Mutating a nanobody against a thioredoxin-like protein from the Parcubacteria group

A leucine on one of the target's helices sat at the centre of this site, with an arginine a turn away and a partly hydrophobic loop just beyond. The target was a thioredoxin-like fold domain-containing protein from the Parcubacteria group, and the binder was a nanobody, numbered here sequentially along its chain. All structures and binding effects were computed, not measured.

Target: MEEKTSRKINVILVASKGCHNCAEVKEILKEISPDFPELDVKETEVTTPEGRELVLKYGILSSPGVIINDELFSMGGATKNELVKKFEELKKSNSQ

Starting nanobody: QVQLVESGGGLVQAGGSLRLSCAASGIRLSNILMAWYRQDPGKQRALVARILDDGNINYDDSVKGRFTISRDNAKNTVHLQMNSLKPEDTAVYYCNAEVLLIGEEYWGQGTQVTVSS

The two are predicted to dock like this:
Amino acid sequence: MEEKTSRKINVILVASKGCHNCAEVKEILKEISPDFPELDVKETEVTTPEGRELVLKYGILSSPGVIINDELFSMGGATKNELVKKFEELKKSNSQ
Amino acid sequence: QVQLVESGGGLVQAGGSLRLSCAASGIRLSNILMAWYRQDPGKQRALVARILDDGNINYDDSVKGRFTISRDNAKNTVHLQMNSLKPEDTAVYYCNAEVLLIGEEYWGQGTQVTVSS
């Protein structure tokens, strides 16, 4: 049995400095991460080369951009319920 | 690399129609501010039509009722349907994308529209 090597849920948070909604999403991800050990969360800032490329690739209009498994999930923010629902969907798919 | 490429310009008789297309690569157009501008010789580019991120549309008064801007998210394109063309619509037309989050702006090469009497 491979130990908990089910596929990770890759989350990229594309954020700006001084962004209230970015801070809120970070706090939500921190709060729920014990319930979702599959999460691999990375953050990048919009002015870095990496962040700029993601803004262009996904058409992110406002921070934070939340990218989950290479698909734009939300921009400008996300609620806890929205994130939990999405992660539960992905967790169920990955364990099949 | 972001690239915008206009097409659909050309020569048309007054009263005719043209459909301009702007195809994008290196950028998703679905969520950004897109516009068509025109440029007359020796002048700055002037706004013709703009489609905002929320879908709201602004037109210059001179083209209202004749021109329609639209976005095709599946093809990653923006279009300008130009009806009831007049000689004064003759200009180079440019596609513009503005990415406010990173403070960047992109332009196509321009396409000539010429309306003959």

That leucine was the target's Leu56, approached by the binder's CDR1 and CDR3 loops. Every mutation below was in the binder, and each trial was compared with the working design, the best one up to that point.

The first trial put serine in place of Asp53 in CDR2, which touched the target's Leu61, and leucine in place of Ile102 in CDR3, which lay against its Val55 and Leu56. The model said the interface stayed about as strong, so neither was kept. Both positions held their contacts and Leu102 also reached Arg52, suggesting that either isomer suited this surface.

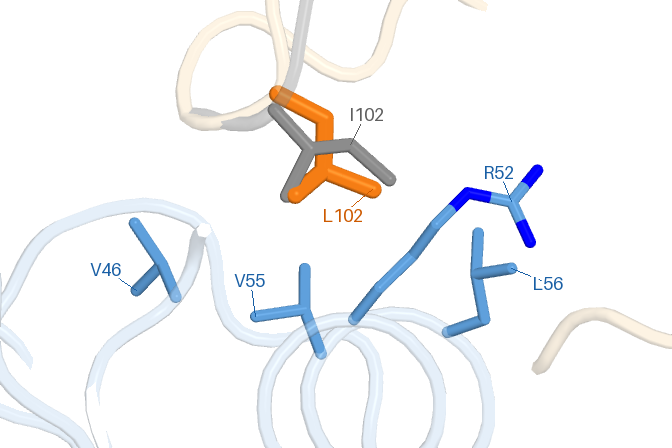
Leucine (orange) in place of Ile102 (gray), with the target's Val46, Arg52, Val55 and Leu56 in blue. In every panel, a dashed line is a polar contact in that particular model; the text goes by what most predictions agree on, which may be fewer bonds.

Next came aspartate in place of Arg28, aspartate in place of Glu104 and tryptophan in place of Tyr106. Arg28 had a backbone hydrogen bond to the target's Leu56 and touched Lys57 and Tyr58. Glu104 formed a salt bridge with the target's Arg52, while Tyr106 hydrogen-bonded to it and touched Leu56. With these, the binder was expected to bind less tightly. No reliable pose emerged; perhaps the shorter acid and the missing hydroxyl loosened the hold on Arg52.

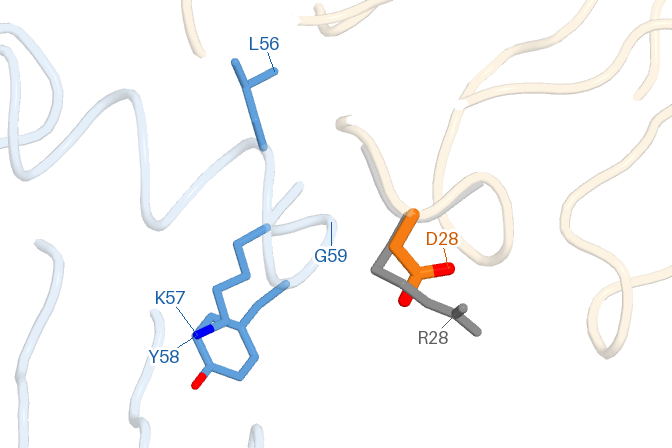
Aspartate in place of Arg28, beside the target's Leu56, Lys57 and Tyr58.

Alanine in place of Arg28 came with threonine in place of Glu104, the salt-bridge partner. This variant showed poorer predicted binding, with an uncertain pose. Threonine cannot form that bridge, though position 28 may also have mattered.

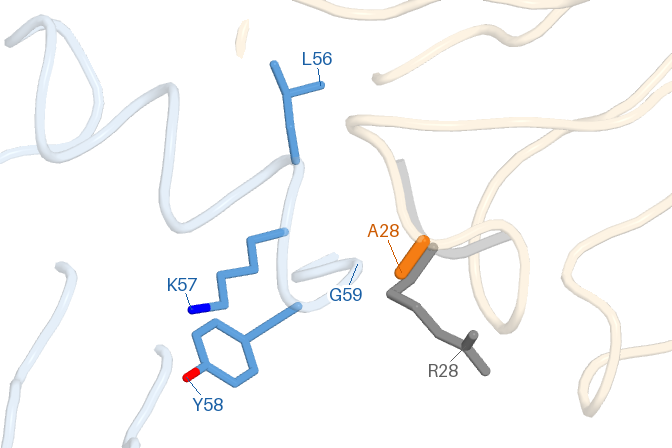
Alanine in place of Arg28, near the target's Leu56, Lys57 and Tyr58.

The fourth trial had isoleucine in place of Asn31, which touched the target's Leu61 and Met75, and methionine in place of Leu101, which nestled among its Val46, Val55, Ile60, Leu61 and Ser62. The model said the pair weakened the interface, and could not place the binder convincingly. Flexible methionine may have filled that hollow less snugly.

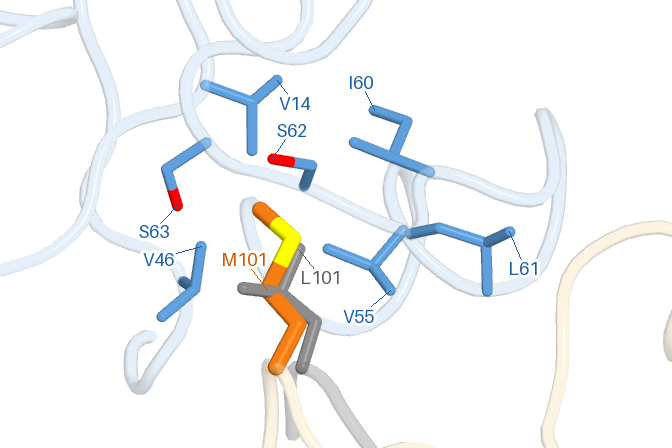
Methionine in place of Leu101, among the target's Val46, Val55, Ile60 and Leu61.

Glutamate in place of Leu100 and serine in place of Gly103 changed two CDR3 positions lacking consistent target contact. The binder was expected to bind more tightly, and this became the working design. Neither new residue settled against the target, and Arg28 lost the target's Lys57, so the contacts did not explain the gain.

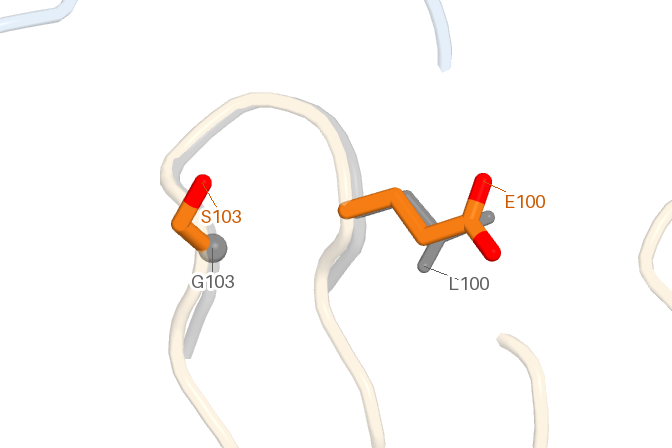
Glutamate in place of Leu100 and serine in place of Gly103, with no target residue close enough to draw.

Then came aspartate in place of Gly26, which grazed the target's Leu56, glutamate in place of Arg28, still bonded to Leu56 and touching Tyr58, and glycine in place of Asp53, against Leu61. The variant showed better predicted binding, and all three were carried forward. Asp26 still only grazed Leu56, and Gly53 had no lasting contact. Glu28 added the target's Gly59 and kept the backbone bond, which needs no particular side chain. Extra negative charge may have suited the target's nearby Lys57, but no salt bridge appeared.

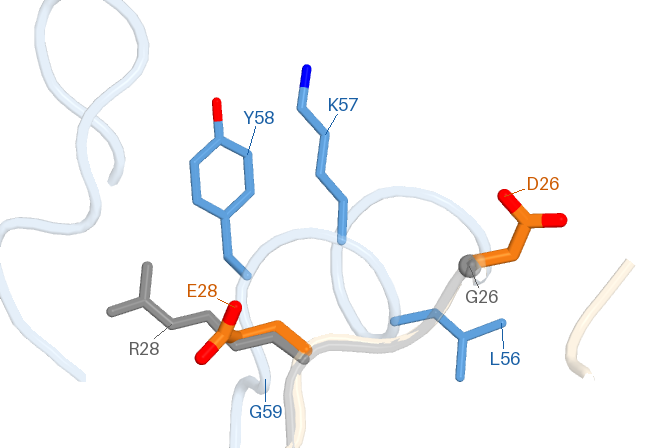
Glutamate in place of Arg28 and aspartate in place of Gly26, near the target's Leu56 to Gly59.

The seventh trial put leucine in place of Ile27, which rested on the target's Leu56, and isoleucine in place of Leu29, which had no regular contact. The model said this strengthened the interface, and it became the working design. Leu27 stayed on Leu56, Ile29 stayed clear, and Glu28 lost the target's Gly59. Different branching may have seated CDR1 better, though the contacts offered no clear reason.

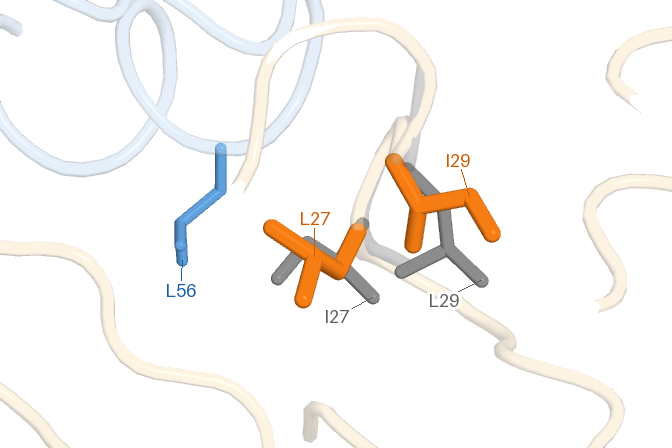
Leucine in place of Ile27 and isoleucine in place of Leu29, with the target's Leu56.

Isoleucine in place of Leu27, on the target's Leu56, was paired with valine in place of Ile32, which covered its Gly59. The binder was expected to bind far less tightly. Ile27 still met Leu56, but Val32 hardly reached Gly59, and the binder's Val99 lost a contact with Leu56. Glycine leaves backbone exposed, and valine was possibly too short to cover it.

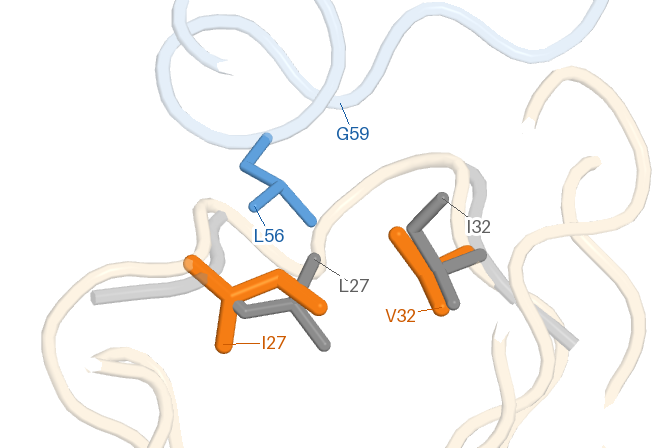
Isoleucine in place of Leu27 and valine in place of Ile32, by the target's Leu56 and Gly59.

Alanine in place of Gly53, now just brushing the target's Leu61, came with proline in place of Tyr106, hydrogen-bonded to its Arg52. The variant showed much poorer predicted binding and no dependable pose. Proline lacks the hydroxyl and may also have distorted the base of CDR3.

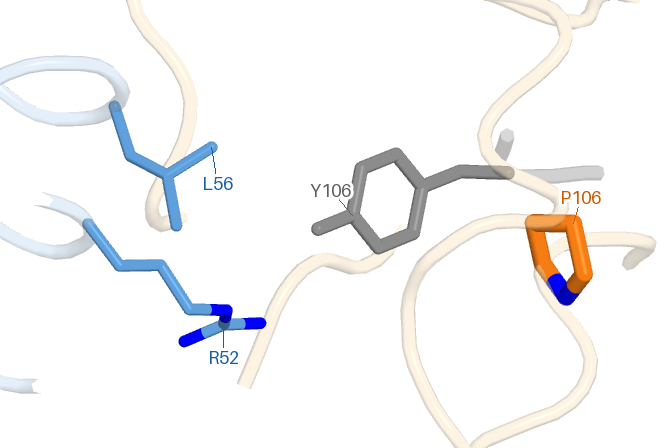
Proline in place of Tyr106, laid onto the earlier pose, near the target's Arg52 and Leu56.

The tenth trial had isoleucine in place of Leu101, by now touching the target's Val46, Val55, Ile60, Ser62 and Ser63, and phenylalanine in place of Glu104, paired with its Arg52. The model said the interface was greatly weakened, leaving the pose unresolved. Losing the charge pair was one plausible cause, and isoleucine's earlier branch point another.

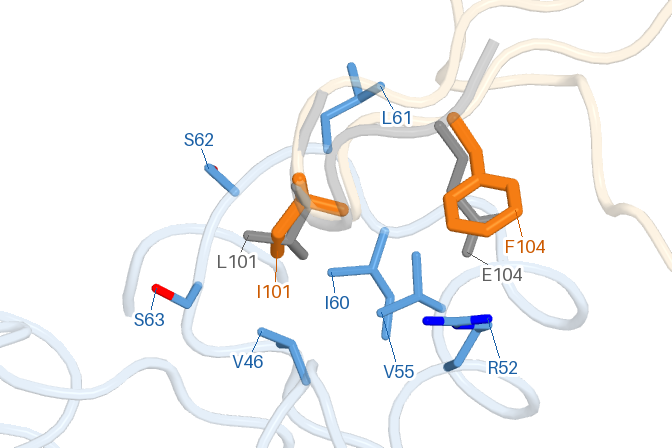
Isoleucine in place of Leu101 and phenylalanine in place of Glu104, with the target's Val46, Arg52, Val55 and Ile60.

Isoleucine in place of Leu27, methionine in place of Leu101 and glycine in place of Tyr106 altered contacts with the target's Leu56, hollow and Arg52, respectively. Binding was expected to be far weaker. No trustworthy pose formed, perhaps because three anchors were disturbed at once.

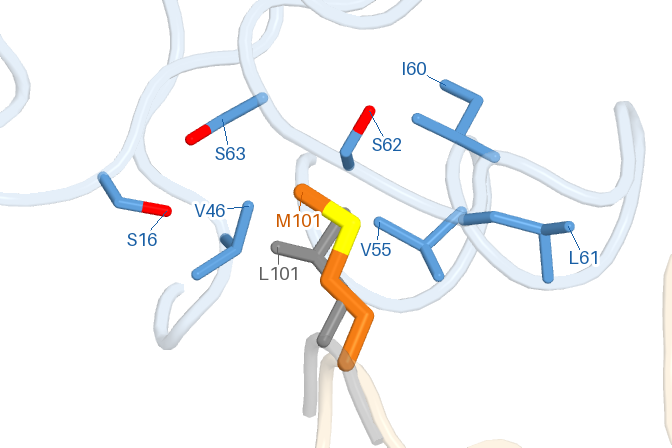
Methionine in place of Leu101, among the target's Val46, Val55, Ile60 and Ser63.

In CDR1, tyrosine in place of Asp26, which skimmed the target's Leu56, joined alanine in place of Leu27, which pressed on it. Valine also went in place of Asn31, by now hydrogen-bonded to the target's Gly59 backbone and touching Met75. The variant showed much poorer predicted binding. Tyr26 and Ala27 scarcely met Leu56, and Val31 touched Gly59 and Leu61 without a hydrogen bond. Glu28 lost the target's Tyr58 and Ile32 its Gly59, suggesting a looser loop overall.

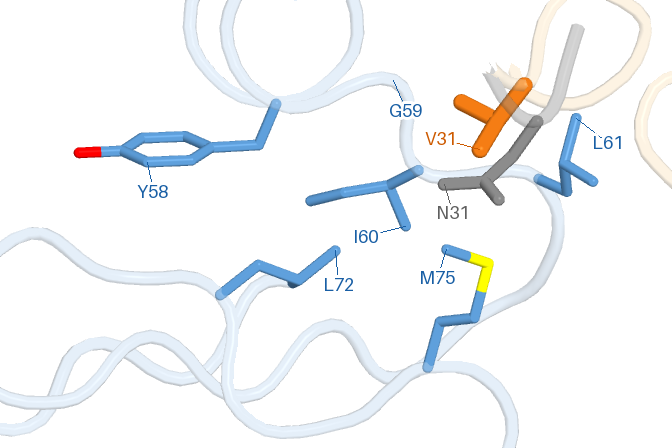
Valine in place of Asn31, near the target's Gly59, Leu61 and Met75.

Another trial combined leucine in place of Gly53, at the fringe of the target's Leu61, isoleucine in place of Leu101, in the hollow, and aspartate in place of Tyr106, on the target's Arg52. The model said these severely weakened the interface, and gave no firm pose. Aspartate can pair with arginine but may have been too short here.

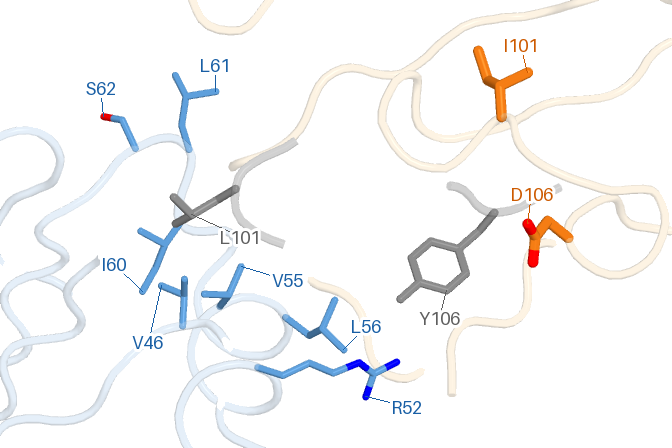
Isoleucine in place of Leu101 and aspartate in place of Tyr106, laid onto the earlier pose, with the target's Arg52, Val55 and Ile60.

Tyrosine in place of Leu27, on the target's Leu56, and phenylalanine in place of Leu101, in the hollow, introduced two rings. The binder was expected to bind far less tightly, and its placement was uncertain. Flat, rigid rings may have fitted less well than leucine at either site.

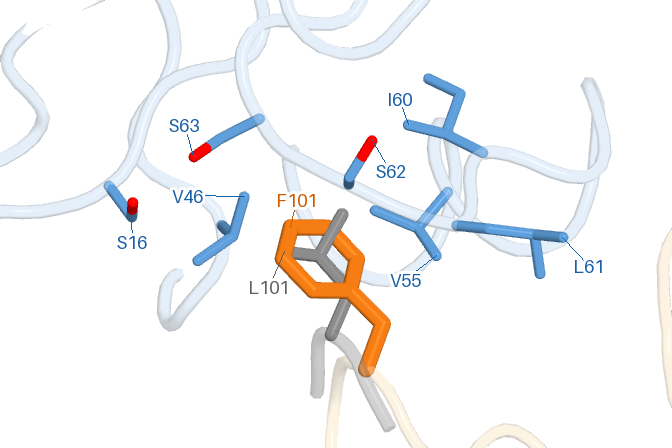
Phenylalanine in place of Leu101, among the target's Val46, Val55 and Ile60.

Serine in place of Asp26 and tyrosine in place of Leu27, both beside the target's Leu56, accompanied glycine in place of Leu101 in the hollow. The variant showed much poorer predicted binding, with no credible pose. Glycine would leave the hollow empty, probably part of the cost.

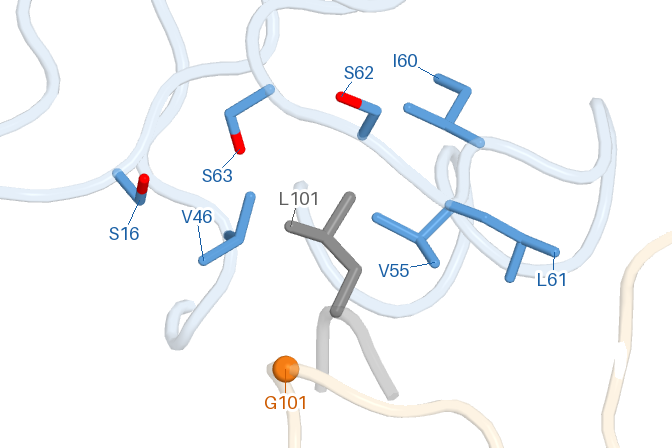
Glycine in place of Leu101, by the target's Val46, Val55 and Ile60.

Leucine in place of Val99, which touched the target's Leu56, was tried with tyrosine in place of Leu101, the hollow's occupant. The model said this weakened the interface. Tyr101 kept the old contacts, added the target's Leu61 and hydrogen-bonded to Ser63, and Asn31 also reached Leu61. However, Leu99 only brushed Val55 and Leu56, and Ile102 lost Arg52 and Leu56. A ring could fit, then, but the added bulk may have lifted CDR3 off the target's helix.

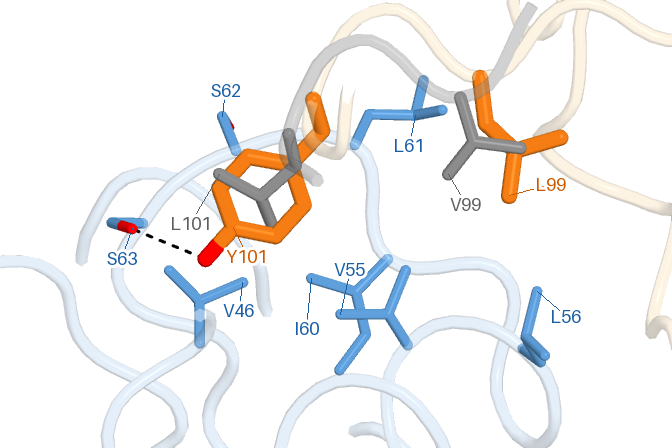
Tyrosine in place of Leu101 and leucine in place of Val99, with the target's Val55, Leu56, Ile60 and Ser63.

Methionine in place of Leu27, histidine in place of Asn31 and glutamine in place of Tyr106 changed the partners of the target's Leu56, Gly59 and Arg52. The binder was expected to bind far less tightly. Met27 held Leu56, but His31 touched only Leu61, Gln106 barely reached Arg52, and Ile102 lost Arg52. The two missing hydrogen bonds probably contributed.

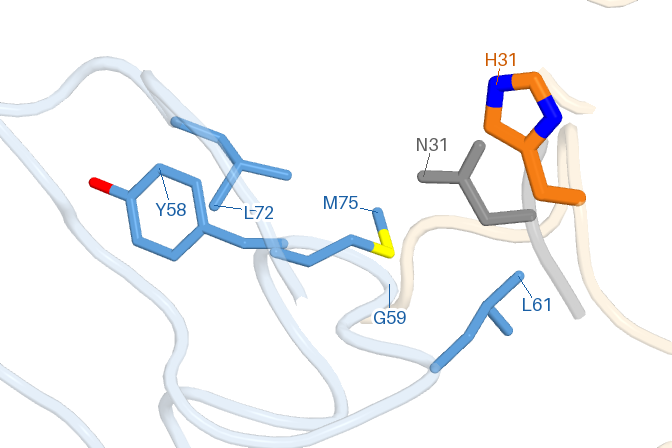
Histidine in place of Asn31, near the target's Gly59, Leu61 and Met75.

The best design was the one from the seventh trial, carrying Asp26, Leu27, Glu28, Ile29, Gly53, Glu100 and Ser103. Its predicted binding was far better than the start's, with moderate confidence in the modelled interface.

Final nanobody: QVQLVESGGGLVQAGGSLRLSCAASDLEISNILMAWYRQDPGKQRALVARILGDGNINYDDSVKGRFTISRDNAKNTVHLQMNSLKPEDTAVYYCNAEVELISEEYWGQGTQVTVSS

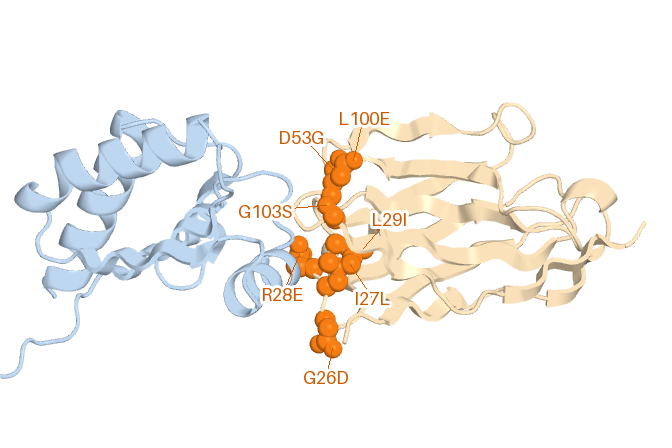
The final complex, with the target pale blue, the binder pale orange and the mutated side chains as orange spheres.

Since mutations always came in groups, individual preferences remained inferences. The predictions favored surrounding the target's Leu56 with aliphatic side chains, the binder's Val2, Leu27, Val99 and Ile102, plus a backbone hydrogen bond from position 28. They favored leucine at 101 for the hollow lined by the target's Val46, Val55 and Ile60. The target's Arg52 was best served by the charge of Glu104 and the hydrogen bond of Tyr106, and its Gly59 by the amide of Asn31 and the reach of Ile32. They argued against shrinking or reshaping Leu27, Ile32 and Leu101, or giving up the polar partners at 31, 104 and 106.